# Side-chain replacements in a nanobody against a bacterial NYN domain-containing protein

Target, a bacterial NYN domain-containing protein: MLKKKKQRIYAFIDSQNLNVSTQKFGWKMDWRKFRKFLKDKYGVTRAYLFIGYVPEMMEMYEFLHGLGYGVVLKPTLEMHRIPKDASIKLEGEDKKPVKGNVDADMVLWTMKEMPNYDKAVIVTGDGDFFTLIEYLKEQGRLHKLLTPNVHYSSLFKPFQKNIEQLGKYHRQLSYKSRKPTPK

Starting nanobody, numbered sequentially along the chain: QVQLQESGGGLVQAGGSLRLSCAASGRTSRLDEMGWFRQAPGKEREFVAAIRLADGVTYDADSVKGRFAISRDNAKNTVYLQMNSLKPEDTAVYYCAAGDFTSGSLRDAENAYWGQGTQVTVSS

Co-folded model of the target and the binder:
């Protein structure tokens, strides 16, 4: 007798791409609201947030973990040692220039977690993820591709049926706004 | 409690450059953004530029785009505003601001921490 099966939906979130877009459009993601939104709208049962490791920000990472994110901390040595346009060979995490390597952890975690989820929600507008997203779609594992705004990579055209733009939910997902005043 | 200390203001000829610094002290572990606002005499305070401390994402006002650049040194809890190609219209008191990771955008910073300000004067 087969037991009733709950669909397992994991989210994989490119925080820098999201932050660049929301800041460009004048709003800031409220990460508590976003975690709830992922659950309520897309049925997300686990959310991984990929963010660069900065030792001074440990309290923020603990806060995000307490909100229900799996916080995956990416090395930041490349940001301090290697200009983005330079090619310098370093051991381990720094074998290649930083720009192309920043996304490797998100790809790795999306792939290695495949036994644990039925479908994935990918949160990015960065075309560097095209091959991952194409593979997930071919495997029947792509639930949604959440782009931060309307200016996502043209490489994502084949995925239009799975795309939703987070910018249209900015009022639901942002902190309350007020004009700044000097003290 | 967070304290912000600006430095690097002064008098400069049009077309010149200045670099502002803002050092944060106190409970800096709560901060996720730092940036700059300015206020000219008789005008409302306006946003200039900000940087997210965790990932270095920056944003700036259209009026300074291409001329000003914000950067950070997390180990020193300090941000910098490099101001190039200065114009008389850039004359203002420049305020450092910082935002908590549970608060809204620094651009709209309702609960921001503020420095005392540093005067920048650009002579024609």

All structures and effects described here came from a structure prediction model, and real binding may differ.

## Ser29Pro

Ser29, in the nanobody's CDR1, hydrogen-bonded to target Glu59. Proline was expected to reduce affinity sharply relative to the starting sequence, which remained the baseline. The model could not place this design reliably. Proline lacks the hydroxyl and restricts the backbone, so it may have distorted the loop.

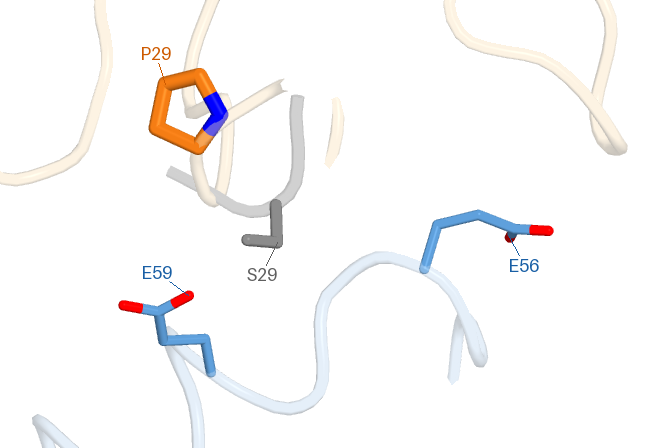
Ser29Pro is overlaid on the baseline pose near target Glu56 and Glu59, with the old side chain gray, the new one orange and target residues blue. Only one of the repeated predictions is pictured each time, with dashes for its possible hydrogen bonds; the text goes by what most predictions agree on, which may be fewer bonds.

## Ser29Arg + Gly104Glu + Arg107Gly

Alongside Ser29, the partner of target Glu59, this design changed CDR3. Gly104 grazed target Lys28 and Tyr175, while Arg107 hydrogen-bonded to the backbone of target Gln23 and rested against Gly26. The predicted effect was strongly negative. No dependable binding mode emerged, and the replacements' contributions could not be separated.

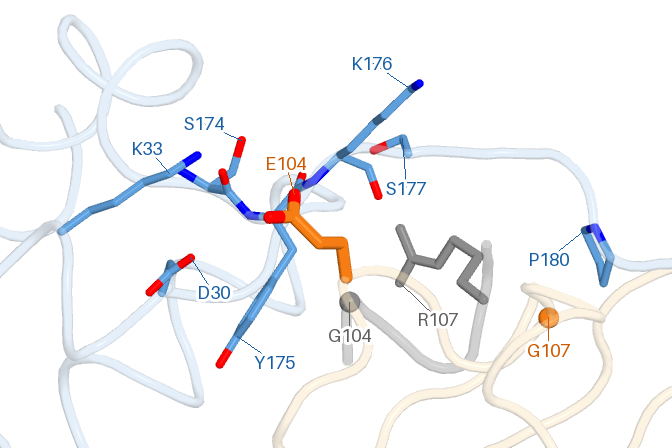
Arg107Gly and Gly104Glu are overlaid on the baseline pose, with target residues including Asp30, Lys33 and Tyr175.

## Thr102Pro

Thr102 in CDR3 lay against target Phe63. Proline here was predicted to destabilize the complex severely. The nanobody shifted, Pro102 met target Leu73 instead, and Arg27 and Arg30 in CDR1 lost their salt bridges to target Glu59. A constraint on the CDR3 backbone had probably spread across the interface.

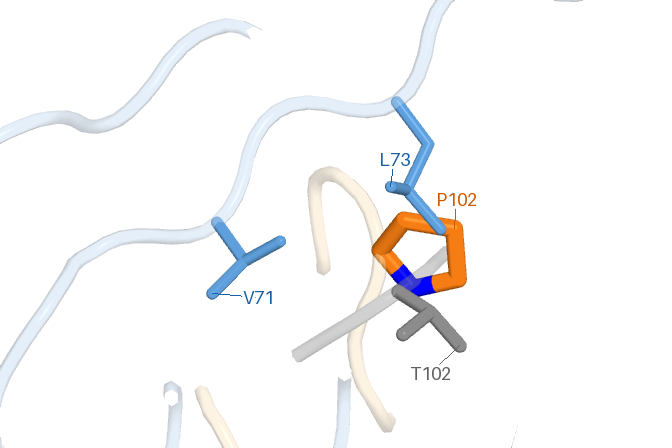
Thr102Pro is shown in the new pose beside target Val71 and Leu73.

## Asp32Gly + Asp55Leu + Val57Thr

Asp32 in CDR1 formed a salt bridge with target Lys28. In CDR2, Asp55 touched target Gln16 and hydrogen-bonded to Asn19, while Val57 lay against target Asn19 and Val20. Together, the replacements were expected to reduce affinity greatly. The nanobody's placement became uncertain, perhaps because both aspartates' polar interactions were removed at once.

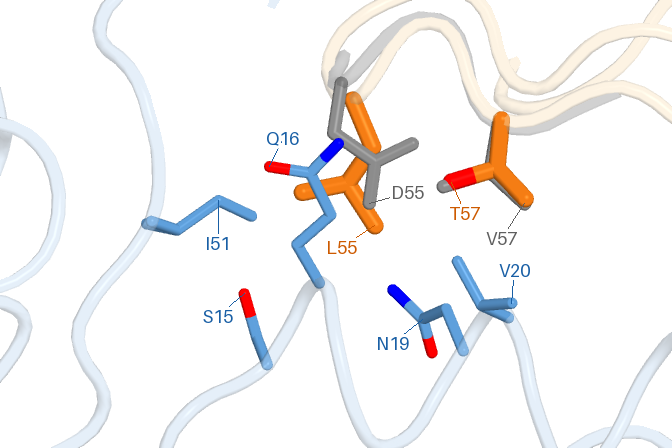
Asp55Leu and Val57Thr are overlaid on the baseline pose near target Gln16, Asn19 and Val20.

## Glu110Met

Glu110 in CDR3 rested against target Arg178. With methionine, the predicted effect was strongly negative. The model found no convincing arrangement. Because this stretch of the target is rich in lysine and arginine, the lost negative charge was a plausible cause.

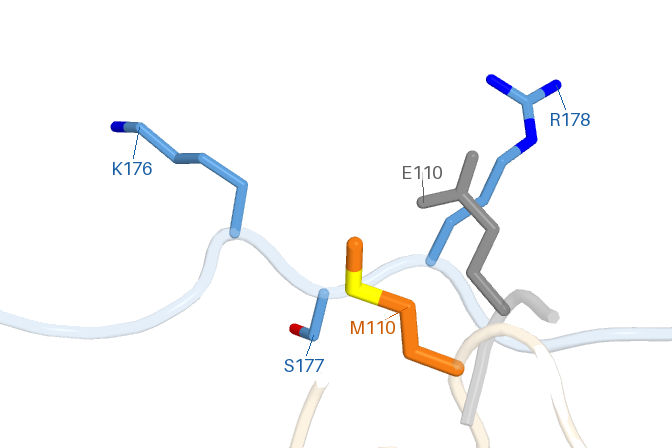
Glu110Met is shown with target Lys176, Ser177 and Arg178.

## Ser103Thr

Ser103 in CDR3 hydrogen-bonded through its backbone to target Lys28. Threonine was expected to reduce affinity. That bond survived, but nanobody Arg27 lost its salt bridge to target Glu59, and nanobody Val57 parted from target Asn19. The branched side chain may have altered how the loop sat.

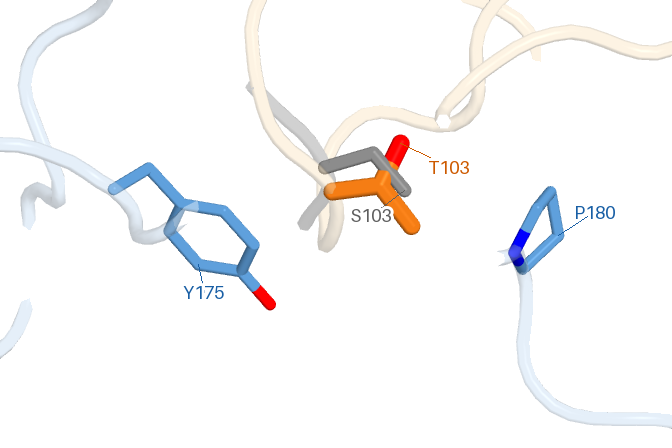
Ser103Thr appears in the new pose with target Tyr175 and Pro180.

## Asp32Met + Phe101Leu + Ser103Gly

Nanobody Asp32 and Ser103 both engaged target Lys28. Phe101 in CDR3 covered the target's helical Glu59, Met60 and Phe63, and its backbone hydrogen-bonded to target Tyr175. The combination was predicted to destabilize the complex.

The nanobody docked differently. Met32 met target Glu62 and His65, and the Gly103 backbone bonded to that histidine. Leu101 lay among target Met58, Tyr61, His65 and Leu73, with a main-chain hydrogen bond to Val71. Losing the salt bridge and aromatic ring together may have released the original orientation.

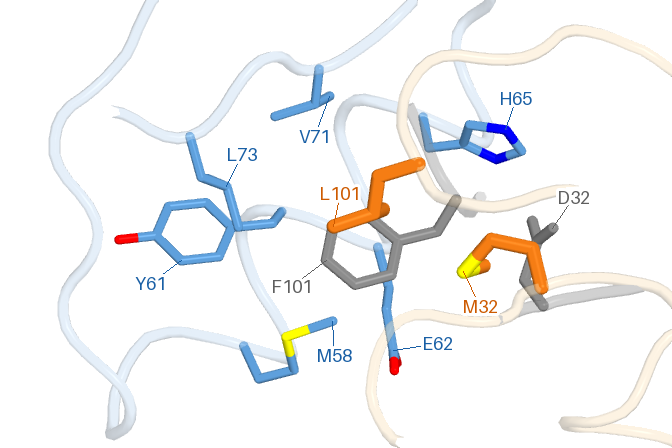
Phe101Leu and Asp32Met appear in the new pose with target residues including Tyr61, Glu62 and His65.

## Ala54Gln

Ala54 in CDR2 touched target Met57, with the starting sequence still serving as the baseline. Glutamine was expected to enhance affinity, and this design became the new baseline.

Gln54 reached target Ile51, Met60 and Tyr61, hydrogen-bonding to that tyrosine and to the backbone of target Gly52. Its length apparently filled a largely hydrophobic recess while its amide satisfied the polar groups there. This seemed to outweigh the costs of an accompanying shift: nanobody Asp55 lost its hydrogen bond to target Asn19, and nanobody Val57 left target Asn19 and Val20.

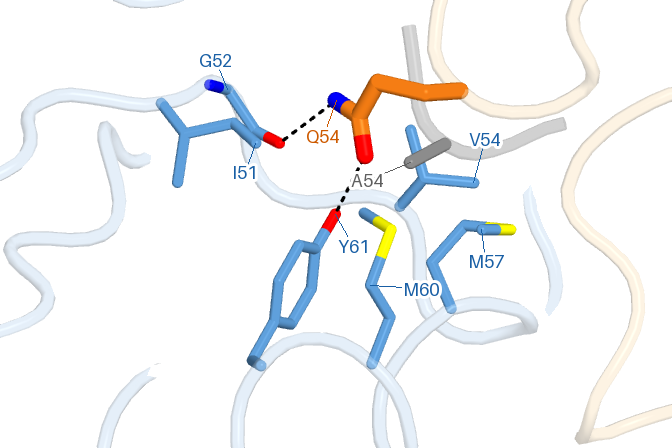
Ala54Gln is shown among target Ile51, Gly52, Met57, Met60 and Tyr61.

## Gln54Phe

Phenylalanine next replaced the nanobody's Gln54, which had combined packing with hydrogen bonds to target Gly52 and Tyr61. The predicted effect was large and negative. The ring contacted target Asn19, Ile51, Met57 and Met60, and nanobody Val57 and Asn74 regained target Val20 and Val54, respectively. It could not make the amide's hydrogen bonds, however, suggesting that this site needed polar pairing as well as bulk.

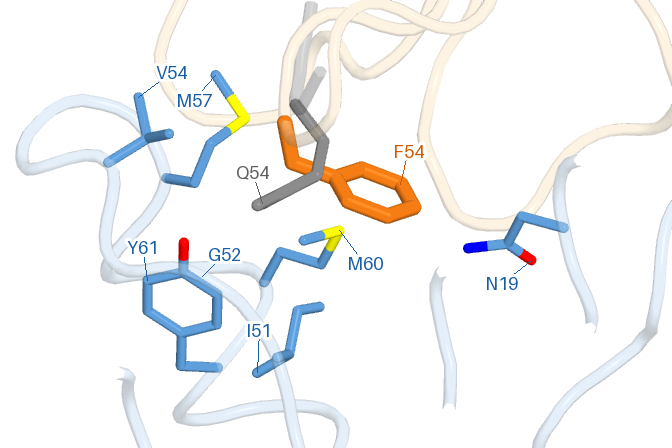
Gln54Phe is shown with target residues including Asn19, Ile51, Gly52, Met60 and Tyr61.

## Tyr59Ala + Gly104Asn + Glu110Asp

In the Gln54 baseline, Tyr59 of CDR2 leaned on target Gln23. In CDR3, Gly104 skimmed target Lys28 and Tyr175, and Glu110 formed a salt bridge with target Arg178. Predicted affinity was essentially unchanged by the replacements, which were not kept.

Ala59 still touched target Gln23, the Asn104 backbone bonded to target Lys28, and Asp110 only brushed target Ser177 and Arg178. As the nanobody shifted, its Glu33 gained a salt bridge to target Lys28 while its Arg27 lost the one to target Glu59. Gains and losses may have cancelled.

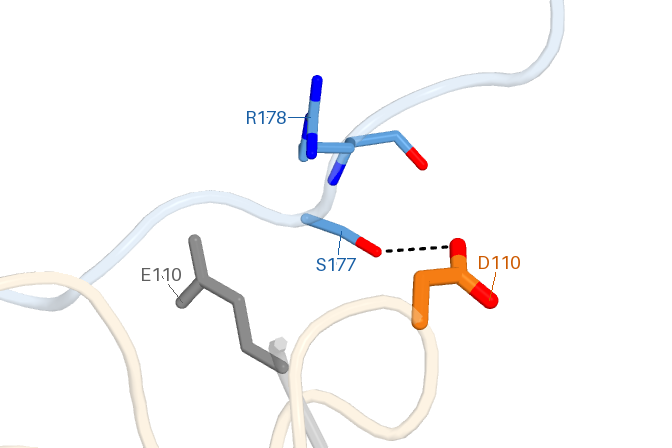
Glu110Asp appears in the new pose beside target Ser177 and Arg178.

## Asp100Gln + Phe101Leu + Asp108Asn

Within CDR3, Asp100 made glancing contact with target Lys28, as did Asp108 with target Ser177 through Pro180, while Phe101 sat on target Glu59, Met60 and Phe63. This design was predicted to destabilize the complex substantially. The binding mode changed, with Leu101 on target Tyr61 and His65 and no persistent partner for nanobody Gln100 or Asn108. Loss of the ring, the negative charges or both could have been responsible.

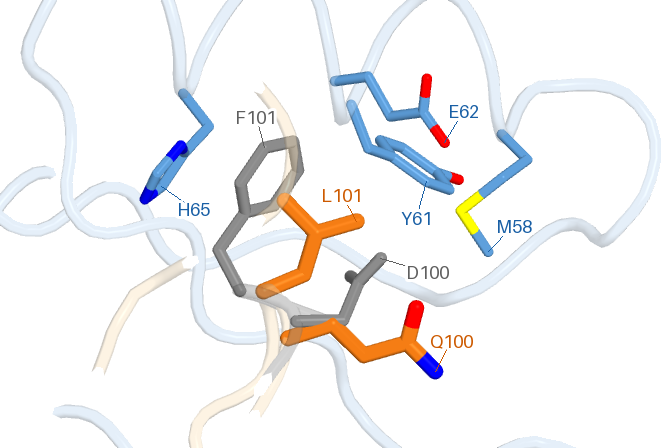
Phe101Leu and Asp100Gln appear in the new pose with target Met58, Tyr61, Glu62 and His65.

## Ser103Gly + Gly104Pro + Ser105Leu

In this CDR3 segment, the Ser103 backbone bonded to target Lys28. Gly104 just reached target Lys28 and Tyr175, and Ser105 grazed target Gln23 and Lys28. The replacements were predicted to stabilize the complex, and they joined Gln54 in the baseline.

Gly103 kept the backbone bond, Pro104 and nanobody Thr102 settled against target Tyr175, and Leu105 lay across target Gln23, Gly26, Trp27 and Lys28. The nanobody shifted, and its Glu33 and Arg107 gave up hydrogen bonds to target Gln23. Added nonpolar surface probably filled loosely occupied space, with glycine perhaps accommodating the proline, although no replacement was tested alone.

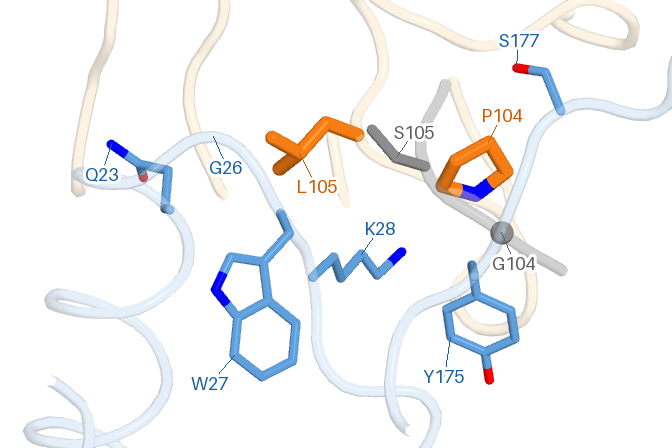
Ser105Leu and Gly104Pro are shown with target Gln23, Gly26, Trp27, Lys28 and Tyr175.

## Ser29Arg

Nanobody Ser29 touched and hydrogen-bonded to target Glu59 in the updated baseline. The predicted effect of arginine was neutral, so serine stayed. Arg29 kept the contact without the hydrogen bond, suggesting that this bond was dispensable and that proline's earlier penalty arose from the backbone.

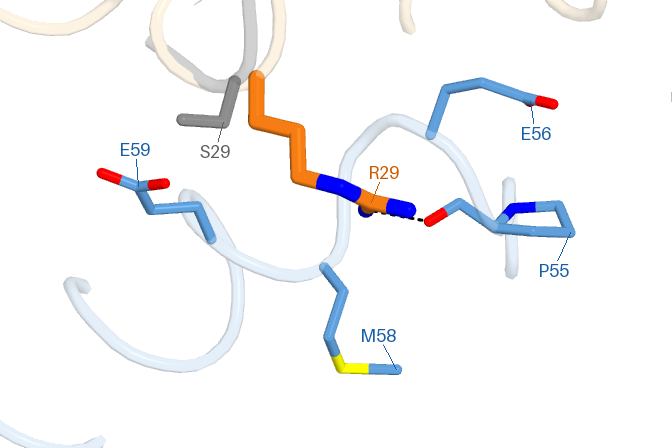
Ser29Arg appears in the new pose near target Pro55, Glu56, Met58 and Glu59.

## Leu31Tyr

Leu31 in CDR1 made only marginal contact with target Met57. Tyrosine was expected to reduce affinity drastically. No reliable placement was found, and the leucine's sparse target contact did not explain why. It may have supported the nanobody's own loop structure.

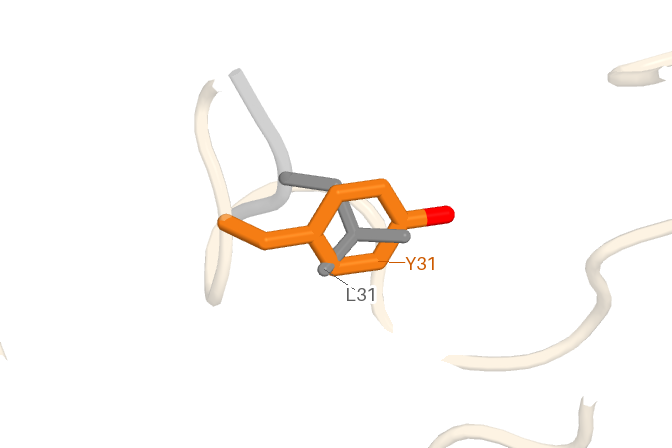
Leu31Tyr is overlaid on the baseline pose, with no target residue near enough to be drawn.

## Arg52Val + Phe101Leu + Glu110Arg

Arg52 in CDR2 lay against target Asn19 and hydrogen-bonded to its backbone. In CDR3, Phe101 covered target Glu59, Met60 and Phe63, and Glu110 touched target Arg178. A strongly negative effect was predicted for this design.

In a shifted complex, Val52 scarcely reached target Gln23, and Arg110 only brushed target Lys179. Leu101 retained target Met60 and made a backbone bond to Tyr175. Reduced packing and charge repulsion could both have contributed.

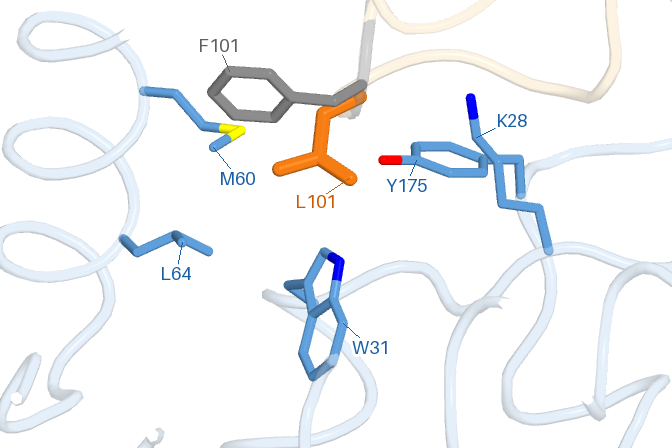
Phe101Leu appears in the new pose among target Lys28, Trp31, Met60, Leu64 and Tyr175.

## Ala54Gln + Ser103Gly + Gly104Pro + Ser105Leu

The best design overall carried these replacements, which together were expected to enhance affinity greatly over the start. Its interface was modelled with confidence.

Final sequence: QVQLQESGGGLVQAGGSLRLSCAASGRTSRLDEMGWFRQAPGKEREFVAAIRLQDGVTYDADSVKGRFAISRDNAKNTVYLQMNSLKPEDTAVYYCAAGDFTGPLLRDAENAYWGQGTQVTVSS

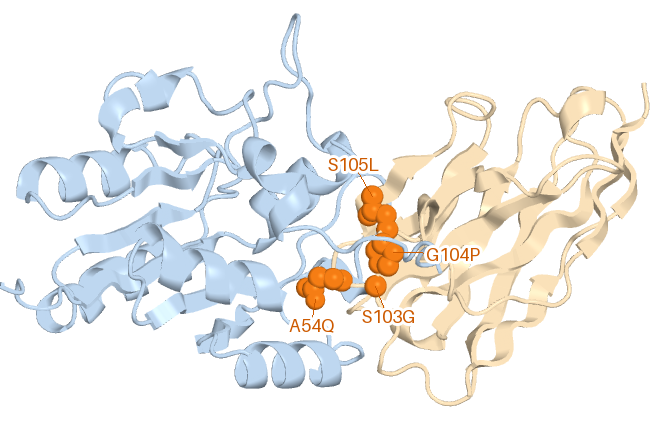
The whole final complex is shown with the target pale blue, the nanobody pale orange and side chains differing from the start as orange spheres.

The predictions favored glutamine at nanobody position 54, where it both packed and hydrogen-bonded around target Gly52 and Tyr61. In CDR3, they favored Gly103, Pro104 and Leu105 as a unit, presenting nonpolar surface to target Tyr175 and the Gln23 to Lys28 region. Aromatic Phe101 and its neighbor Thr102 covered the target helix around Phe63. Every design with Leu101 fared worse, though each carried other replacements too.

Complementary charges surrounded this packing: nanobody Arg27 and Arg30 faced target Glu59, nanobody Asp32 faced target Lys28, and an acidic residue at nanobody position 110 faced target Arg178. Within the nanobody, the predictions argued against proline at 29 or 102, tyrosine at 31, phenylalanine at 54, threonine at 103 and loss of the negative charge at 110.